User: The target is a thioesterase from Nocardiaceae, possibly a single domain of it.

Target sequence: MSAPRTGPHSGRSNAARTTAPGAPRTGAAARHVADRTLRLALEVIDGRRQAASLRAVLAPSVVGLVRALSTAAVPGRSLGAAVVRTVHVRPVGDDTDDVEMFGTYTRGNRVFAVAGRLTARRSAATPAWTLTALRLS

Starting minibinder sequence: MWKYYIRIGGDEDYTEEELEELAKKSSDVIAIKAKSSLEGLDKVVEVLNKLAEEGYDPDDISLISKKEEE

Predicted starting complex, target first:
């Protein structure tokens, strides 16, 4: 679905380049979660998914936001469904696994920006994040 | 205080001081300050929308967030 190879090719971070062989990349995991979560949030905004179905991955304030947007006039709604194009994540700081995300989506031929924050939840096996802030144009 | 630097192009590692200096004299680095995370994200979205309207590829844009101790 959103598998063009454009995202990670243009920039190398020292962390991504120096990640130990065979170890999972924390940045790649966070980016994957950000990309998937953004797609699901936009599906709610477009009326194709119920906001309540995302309570496990969206904070309550964000659930409320996407639910409200699903019945509101949003920029470009008449141009078509939102399609995620790019997603980037950046660490919030050295002492947390929280990340901020930003990216773009299109409706028709119009490009829109999005930004947000993923707050890390610890787990024994798999990093988990909750989207705790979301901003759209 | 939350600081963000939006940088167009390049992959050099700059210190925060270097990014501040570049932001003063180049449009390739945009410095953003905010009192809260939500204010900061609003400002970042505003800048990213402007860059998207100008035709910049988001994959050529780097975001560096710094949370000050304040």
């Amino acid at each position: 679905m959103s598998a063009p190879r454009t995202g990670p090719h243009s920039g190398r971070s020292n962390a991504a380049r120096t990640t130990a062989p065979g170890a999972p990349r924390t940045g790649a995991a966070a980016r994957h979660v950000a990309d998937r979560t953004l797609r699901l949030a936009l599906e709610v905004i477009d009326g194709r998914r119920q906001a309540a179905s995302l309570r496990a991955v969206l904070a309550p304030s964000v659930v409320g936001l996407v639910r409200a947007l699903s019945t509101a006039a949003v920029p470009g709604r008449s141009l078509g469904a939102a399609v995620v194009r790019t997603v980037h994540v950046r660490p919030v700081g050295d002492d947390t696994d929280d990340v901020e995300m930003f990216g773009t989506y299109t409706r028709g031929n119009r490009v829109f920006a999005v930004a947000g924050r993923l707050t890390a939840r610890r787990s024994a096996a798999t990093p988990a994040w909750t989207l705790t802030a979301l901003r759209l144009s | 205080m939350w600081k963000y630097y939006i940088r167009i192009g390049g992959d050099e590692d700059y210190t925060e001081e270097e990014l501040e200096e570049l932001a003063k004299k180049s449009s390739d680095v945009i410095a953003i300050k905010a009192k809260s995370s939500l204010e900061g994200l609003d400002k970042v979205v505003e800048v990213l929308n402007k860059l998207a309207e100008e035709g910049y590829d988001p994959d050529d844009i780097s975001l560096i967030s710094k949370k000050e101790e304040e």

All structures and effects on binding here are computed estimates, untested by experiment.

Does the binder's Ser62Tyr variant show enhanced predicted affinity over the starting sequence?

Expert: No, comparable. The change puts a large aromatic ring in place of a small polar side chain on the binder's third strand. Neither version is placed reliably on the target, so no contacts can be assigned. The starting design remains the parent sequence, the best so far, on which each new variant is built.

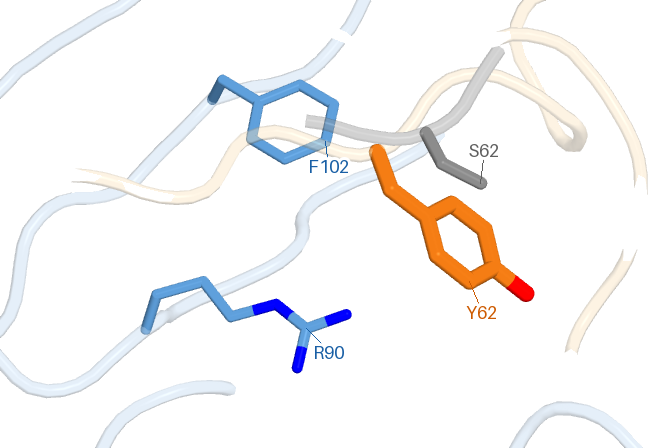
Ser62Tyr with target Arg90 and Phe102, showing the old side chain in gray, the new one in orange and target residues in blue. Here and below, any dashes link polar atoms that lie close in one sampled model; the text follows the consensus of the predictions, so the two can differ.

User: Is the interaction with the target likely to be reinforced by Asp13Glu?

Expert: No, it is predicted to stay much as it is. This binder loop residue keeps its negative charge and grows by one carbon. Where the binder sits remains uncertain, and the change is dropped.

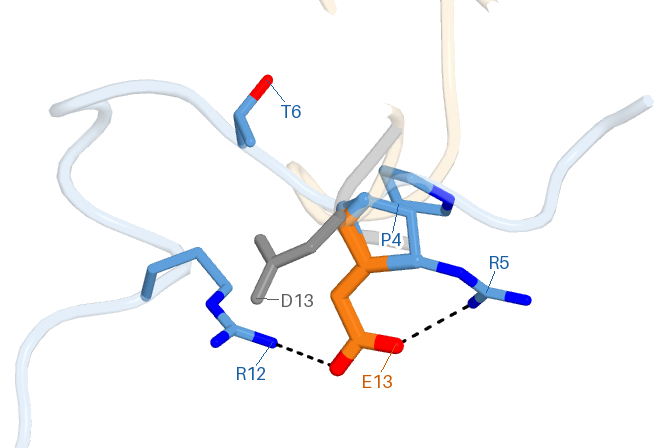
Asp13Glu with target Pro4, Arg5, Thr6 and Arg12, the old binder overlaid on the new pose.

User: If Trp2Asp, Asn49Phe and Lys67Tyr were made, would you expect a stronger or weaker binder?

Expert: Weaker, by prediction. The binder's first strand trades an aromatic ring for a charge, while its second helix and tail loop each gain a ring. With no dependable binding arrangement before or after, the loss has no structural explanation, and the parent sequence stays.

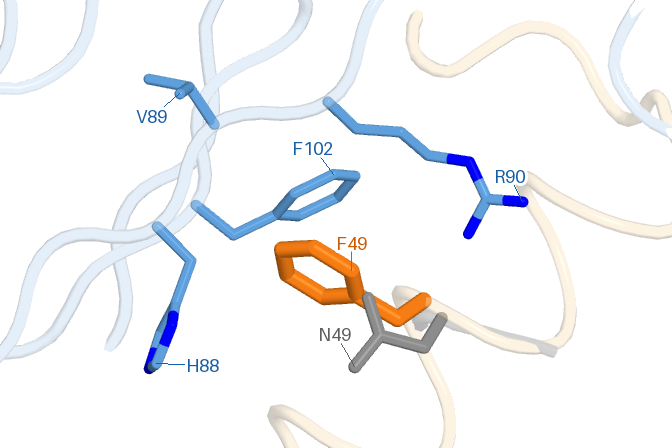
Asn49Phe with target His88, Val89, Arg90 and Phe102, the old binder overlaid on the new pose.

User: Tag the prediction for the Asp59Asn variant as better, worse or tie.

Expert: Tie. This removes a negative charge from the loop before the binder's third strand while preserving the side chain's shape. The binder still finds no definite site, so the change is not kept.

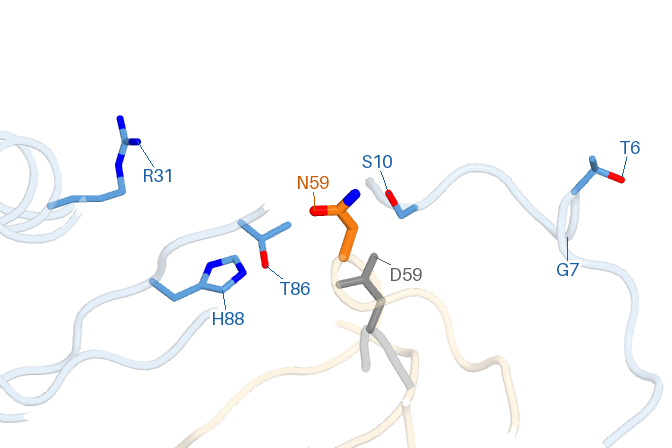
Asp59Asn with target Thr6, Gly7, Ser10, Arg31, Thr86 and His88.

User: Does the variant with Leu48Tyr, Asn49Met and Lys67Leu show enhanced predicted affinity over the parent sequence?

Expert: No, diminished. The binder's second helix becomes bulkier and its tail loses a positive charge. Both models leave the interface unresolved, so no single change can be blamed, and all are discarded.

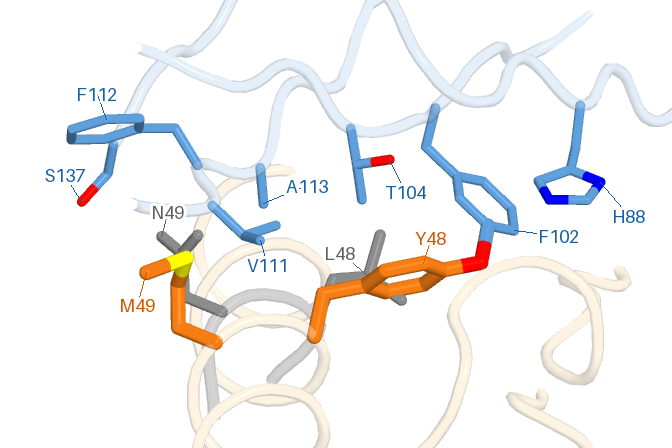
Asn49Met and Leu48Tyr with target His88, Phe102, Thr104, Val111, Phe112, Ala113 and Ser137.

User: Is Ser37Trp likely to reinforce the interaction?

Expert: No, it is predicted to undermine it. The largest side chain replaces one of the smallest at the start of the binder's second helix. Serine often stabilizes the beginning of a helix, which may matter, but there are no trustworthy contacts to explain the result. Ser37 stays.

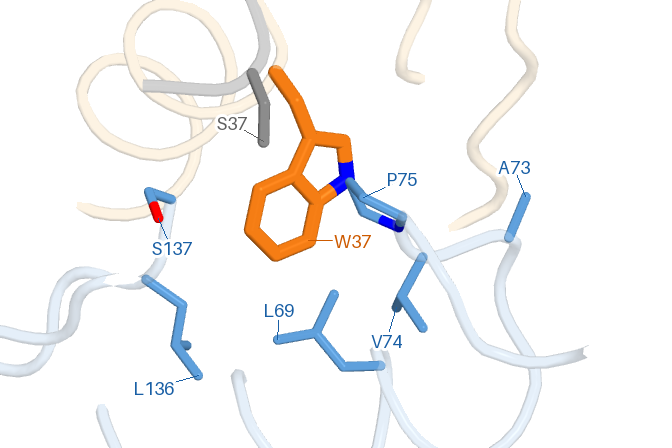
Ser37Trp with target Leu69, Ala73, Val74, Pro75, Leu136 and Ser137, the old binder overlaid on the new pose.

User: Would Asp42Asn, Asn49Val and Pro58Asn together give a stronger or weaker binder?

Expert: A weaker one is predicted. The binder's second helix loses a negative charge and a polar amide, and the following loop loses its rigid proline. The placement is again too uncertain to show why this hurts, and the parent sequence is unchanged.

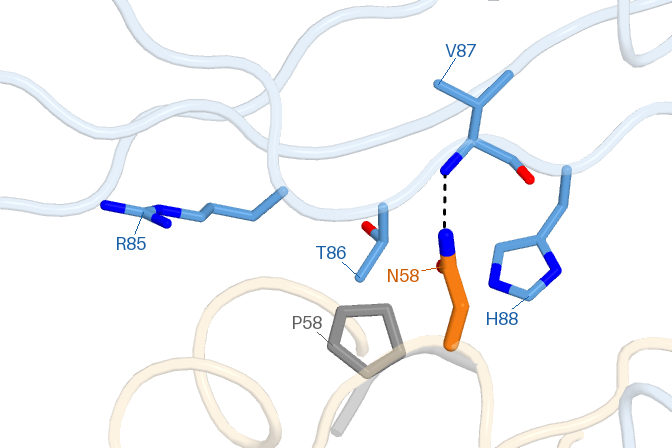
Pro58Asn with target Arg85, Thr86, Val87 and His88, the old binder overlaid on the new pose.

User: Is the Lys67Arg variant predicted to be better, worse or a tie?

Expert: A tie. One long, positive side chain replaces another in the binder's tail, and neither yields a well-defined complex. Lys67 is retained.

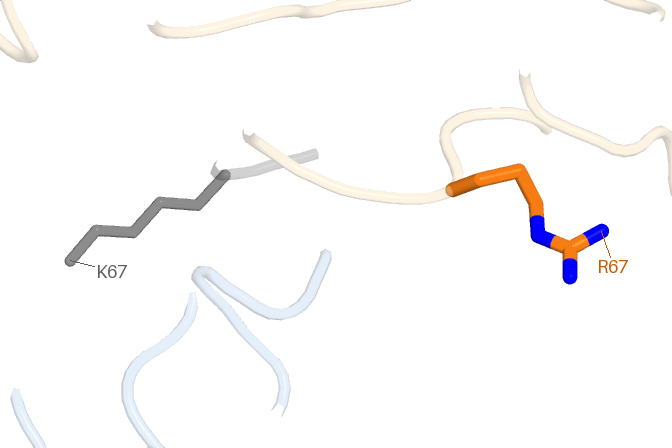
Lys67Arg, the old binder overlaid on the new pose, with no target residue near enough to draw.

User: Do Leu38Glu, Ser62Asn and Lys67Glu enhance the predicted affinity?

Expert: No, they diminish it. The binder gains acidic residues in its second helix and tail, plus an amide on its third strand. It still lacks a settled position on the target, so the cause is unclear. None of these changes is carried forward.

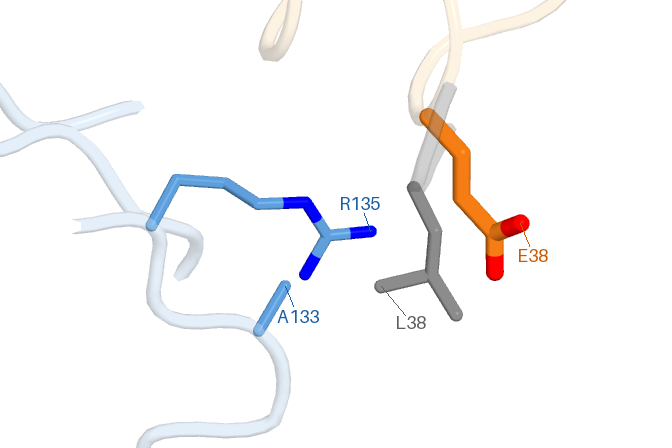
Leu38Glu with target Ala133 and Arg135.

User: Is the interaction likely to be reinforced by Ala52Leu?

Expert: Yes, it is predicted to be reinforced. With alanine at this position in the second helix, the binder has no reliable placement. With leucine it does, and the new side chain rests against Val111, Phe112 and Ala113 on a target strand. The likely reason is that leucine reaches a nonpolar patch that alanine's methyl group is too short to cover, giving the helix an anchor. This variant becomes the parent sequence.

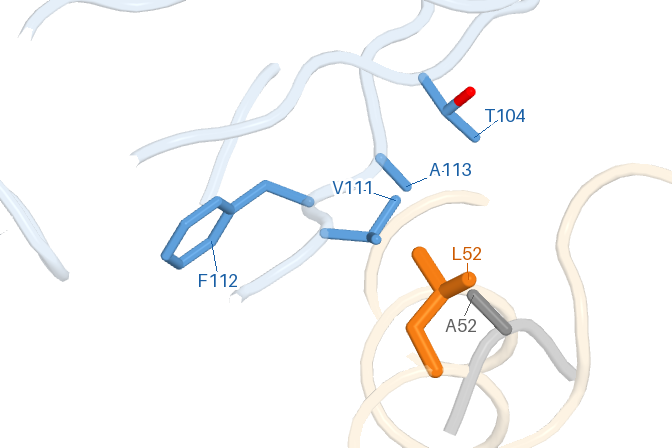
Ala52Leu with target Thr104, Val111, Phe112 and Ala113.

User: If Leu63Val were made, would you expect a stronger or weaker binder?

Expert: Much stronger, by prediction. Leu63, on the binder's third strand, lies against target Phe102. Valine keeps that contact and adds a backbone hydrogen bond to target Arg90, while binder Leu41 comes to rest on target Glu100. Valine is compact and well suited to strands, so it may let the binder sit closer to the target's sheet. The parent sequence now carries Ala52Leu and Leu63Val.

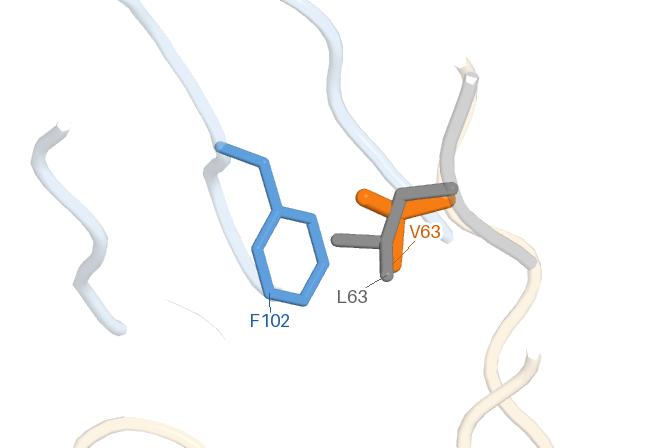
Leu63Val with target Phe102.

User: Tag the prediction for Tyr4Asn, Leu48Tyr and Asn49His together: better, worse or tie?

Expert: Worse, by a wide margin. In the parent sequence, Tyr4 on the binder's first strand hydrogen-bonds to target Glu100 and leans on both Glu100 and Phe102. Binder Leu48 and Asn49 touch target Ala113, and Asn49 also hydrogen-bonds to its backbone.

The variant no longer docks in a defined way. Asparagine may be too short to stand in for Tyr4, and the new rings may crowd the helix against the sheet, but these effects cannot be separated. The variant is set aside.

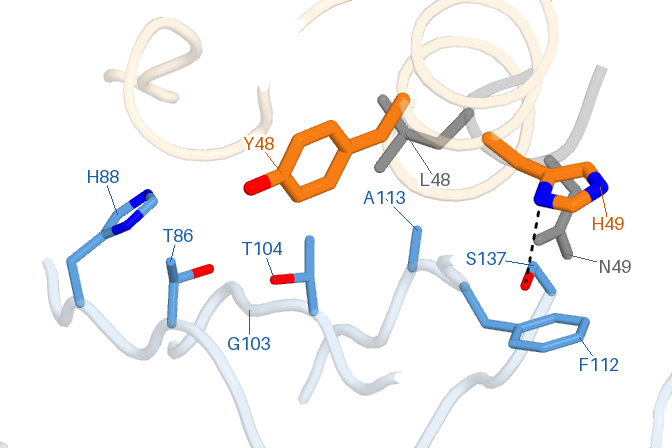
Asn49His and Leu48Tyr with target Thr86, His88, Gly103, Thr104, Phe112, Ala113 and Ser137.

User: Does the variant with Tyr4Thr, Leu52Val and Val63Phe show enhanced predicted affinity?

Expert: No, greatly diminished. Binder Thr4 only grazes target Arg90, giving up the tyrosine's hold on Glu100 and Phe102. Where Leu52 spans target Thr104, Val111, Phe112 and Ala113, valine reaches only Val111. Phe63 keeps the Phe102 contact and the backbone bond to Arg90, and adds packing on target His88.

The helix also seems to shift. Binder Asn49 loses its contact and hydrogen bond with target Ala113 and, along with Val45, meets target Ser137, while Leu48 touches target Thr104. The shortened side chains at 4 and 52 plausibly cost more than the new contacts return, though the ring at 63 could also contribute. The parent sequence stays.

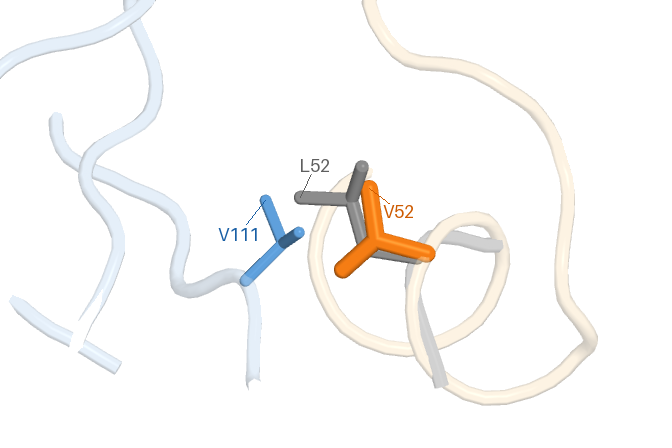
Leu52Val with target Val111, the old binder overlaid on the new pose.

User: Are Ser37His, Asp42Trp and Asn49Phe likely to reinforce the interaction?

Expert: No, they are predicted to undermine it severely. Each replaces a polar contact on the binder's second helix: Ser37 hydrogen-bonds to target Glu100, Asp42 forms a salt bridge with target Arg135, and Asn49 bonds to the backbone of target Ala113. With rings at these positions, the binder's placement becomes uncertain again. Lost polar pairing and added bulk are both plausible causes, and the changes are rejected.

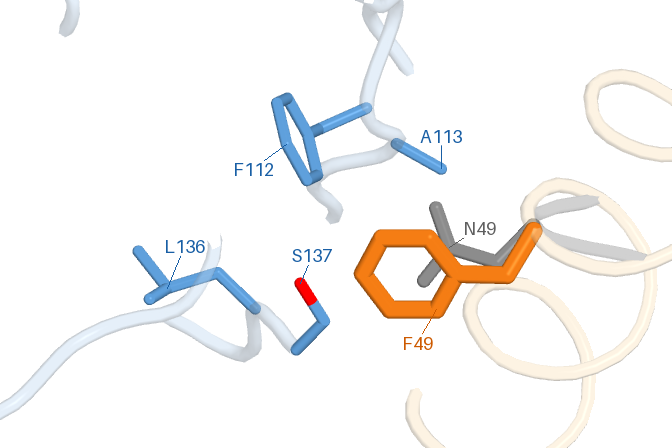
Asn49Phe with target Phe112, Ala113, Leu136 and Ser137, the variant overlaid on the earlier design's pose.

User: Would Ser37Arg make a stronger or weaker binder?

Expert: Weaker, in the prediction. Serine's hydrogen bond to target Glu100 disappears, and the arginine lies against target Arg117, bringing positive charges together. Binder Leu41 also loses touch with Glu100. In this model the arginine appears to meet repulsion without gaining an acidic partner, so the parent sequence keeps Ser37.

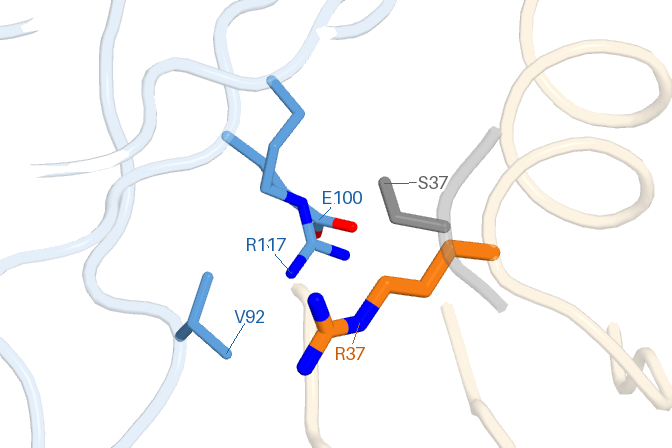
Ser37Arg with target Val92, Glu100 and Arg117.

User: Better, worse or tie: what is predicted for Glu68Pro?

Expert: Tie. Neither residue makes a lasting contact with the target from this spot in the binder's tail. Elsewhere, binder Lys67 gains packing on target Val92 and a salt bridge with target Asp95, and binder Asn49 hydrogen-bonds to target Ser137. These additions bring no clear predicted benefit, and the change is left out.

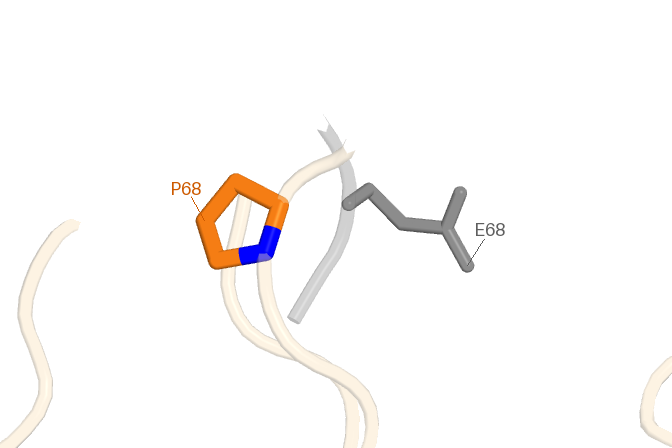
Glu68Pro, with no target residue near enough to draw.

User: Does the Ser27Pro variant show enhanced predicted affinity?

Expert: No, comparable. Ser27 sits in a binder loop with no consistent target contact, and proline only brushes target Arg5. The position probably lies too far from the main interface to matter, so serine stays.

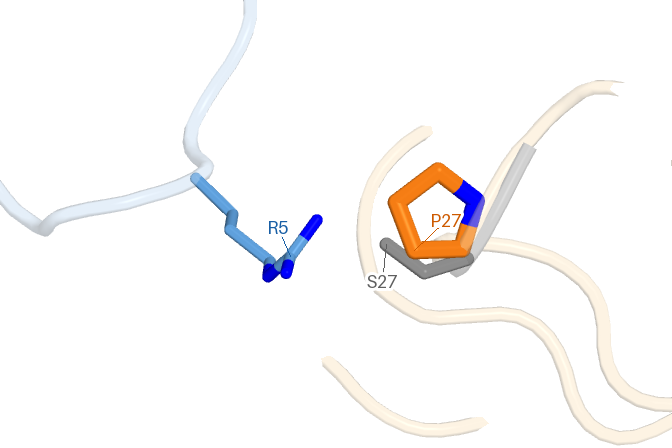
Ser27Pro with target Arg5, the old binder overlaid on the new pose.

User: Is the interaction likely to be reinforced by Ser37Arg, Ser62Tyr and Lys66Pro together?

Expert: Yes, it is predicted to be greatly reinforced. Binder Arg37 is still close to target Arg117, but it now replaces serine's hydrogen bond to Glu100 with a salt bridge and lies against target Val92. Tyr62 rests on target His88, where serine only skims Arg90. Pro66 lightly touches target Pro91 and Val92, where lysine has no lasting contact.

Beyond these, binder Glu53 pairs with target Arg110, and binder Ile64 and Ser65 settle against target Arg90, although Val63 loses its backbone bond to that residue.

Ser37Arg alone is predicted to weaken binding, and Ser62Tyr alone ties in the starting design, so context evidently matters. Tyrosine and proline may reposition the strand and tail enough for arginine to reach Glu100, but no single change can take the credit. All are kept.

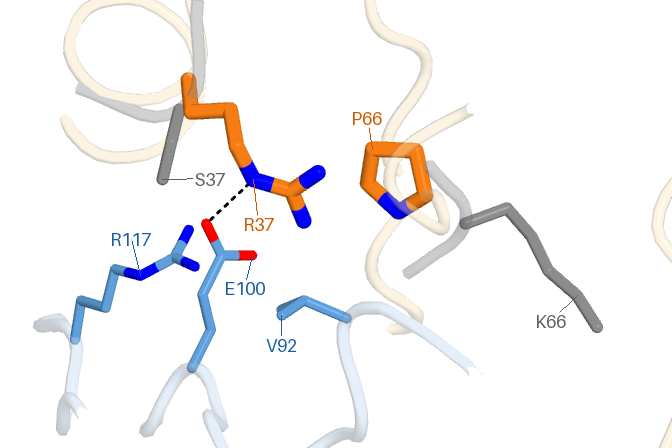
Ser37Arg and Lys66Pro with target Val92, Glu100 and Arg117.

User: Which design is best overall, and what does this target want from a binder?

Expert: The best carries Ser37Arg, Ala52Leu, Ser62Tyr, Leu63Val and Lys66Pro. It is predicted to bind far better than the starting design, with a well-defined interface.

Final sequence: MWKYYIRIGGDEDYTEEELEELAKKSSDVIAIKAKSRLEGLDKVVEVLNKLLEEGYDPDDIYVISPKEEE

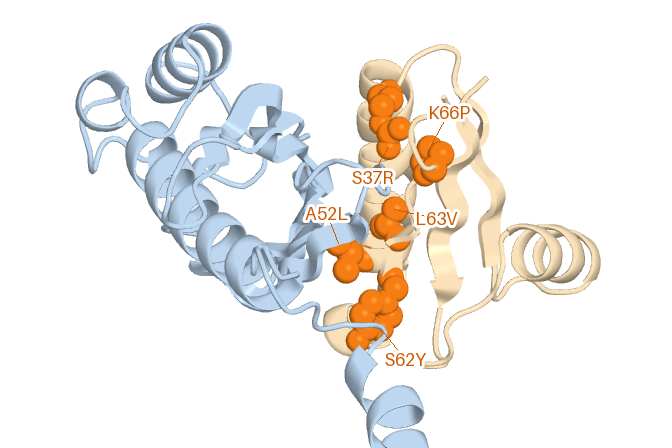
The whole final complex, with the target in pale blue, the binder in pale orange and side chains that differ from the start as orange spheres.

The predictions favor a helix with medium-sized nonpolar side chains laid across the target's sheet. Binder Leu41, Val44, Val45 and Leu48 together cover target Phe102 and the stretch from Ala113 to Gly116, while Leu52 reaches Thr104 and Val111 through Ala113. Alongside, compact Val63 touches Phe102 and makes a backbone hydrogen bond to target His88, with Tyr62 against that histidine. Leucine at 52 and valine at 63 have the clearest support, since each improves the prediction on its own.

Around this core, the models favor matched polar partners. Binder Tyr4, Arg37 and Ser65 engage target Glu100, and Asn49 bonds to the backbone of Ala113. Acidic residues suit the arginine-rich rim: binder Asp42 pairs with target Arg135, Glu53 with Arg110, Asp57 and Asp59 with Arg85, and Glu68 with Arg117. In the tail, binder Lys67 pairs with target Asp94, and Glu68 makes a backbone bond to target Val92.

The predictions argue against shortening Tyr4 or Leu52 and against placing rings at 42, 48 or 49, though that evidence comes from combined changes. They also disfavor tryptophan at 37, at least in the starting design, and a positive charge there that approaches target Arg117 without pairing with Glu100.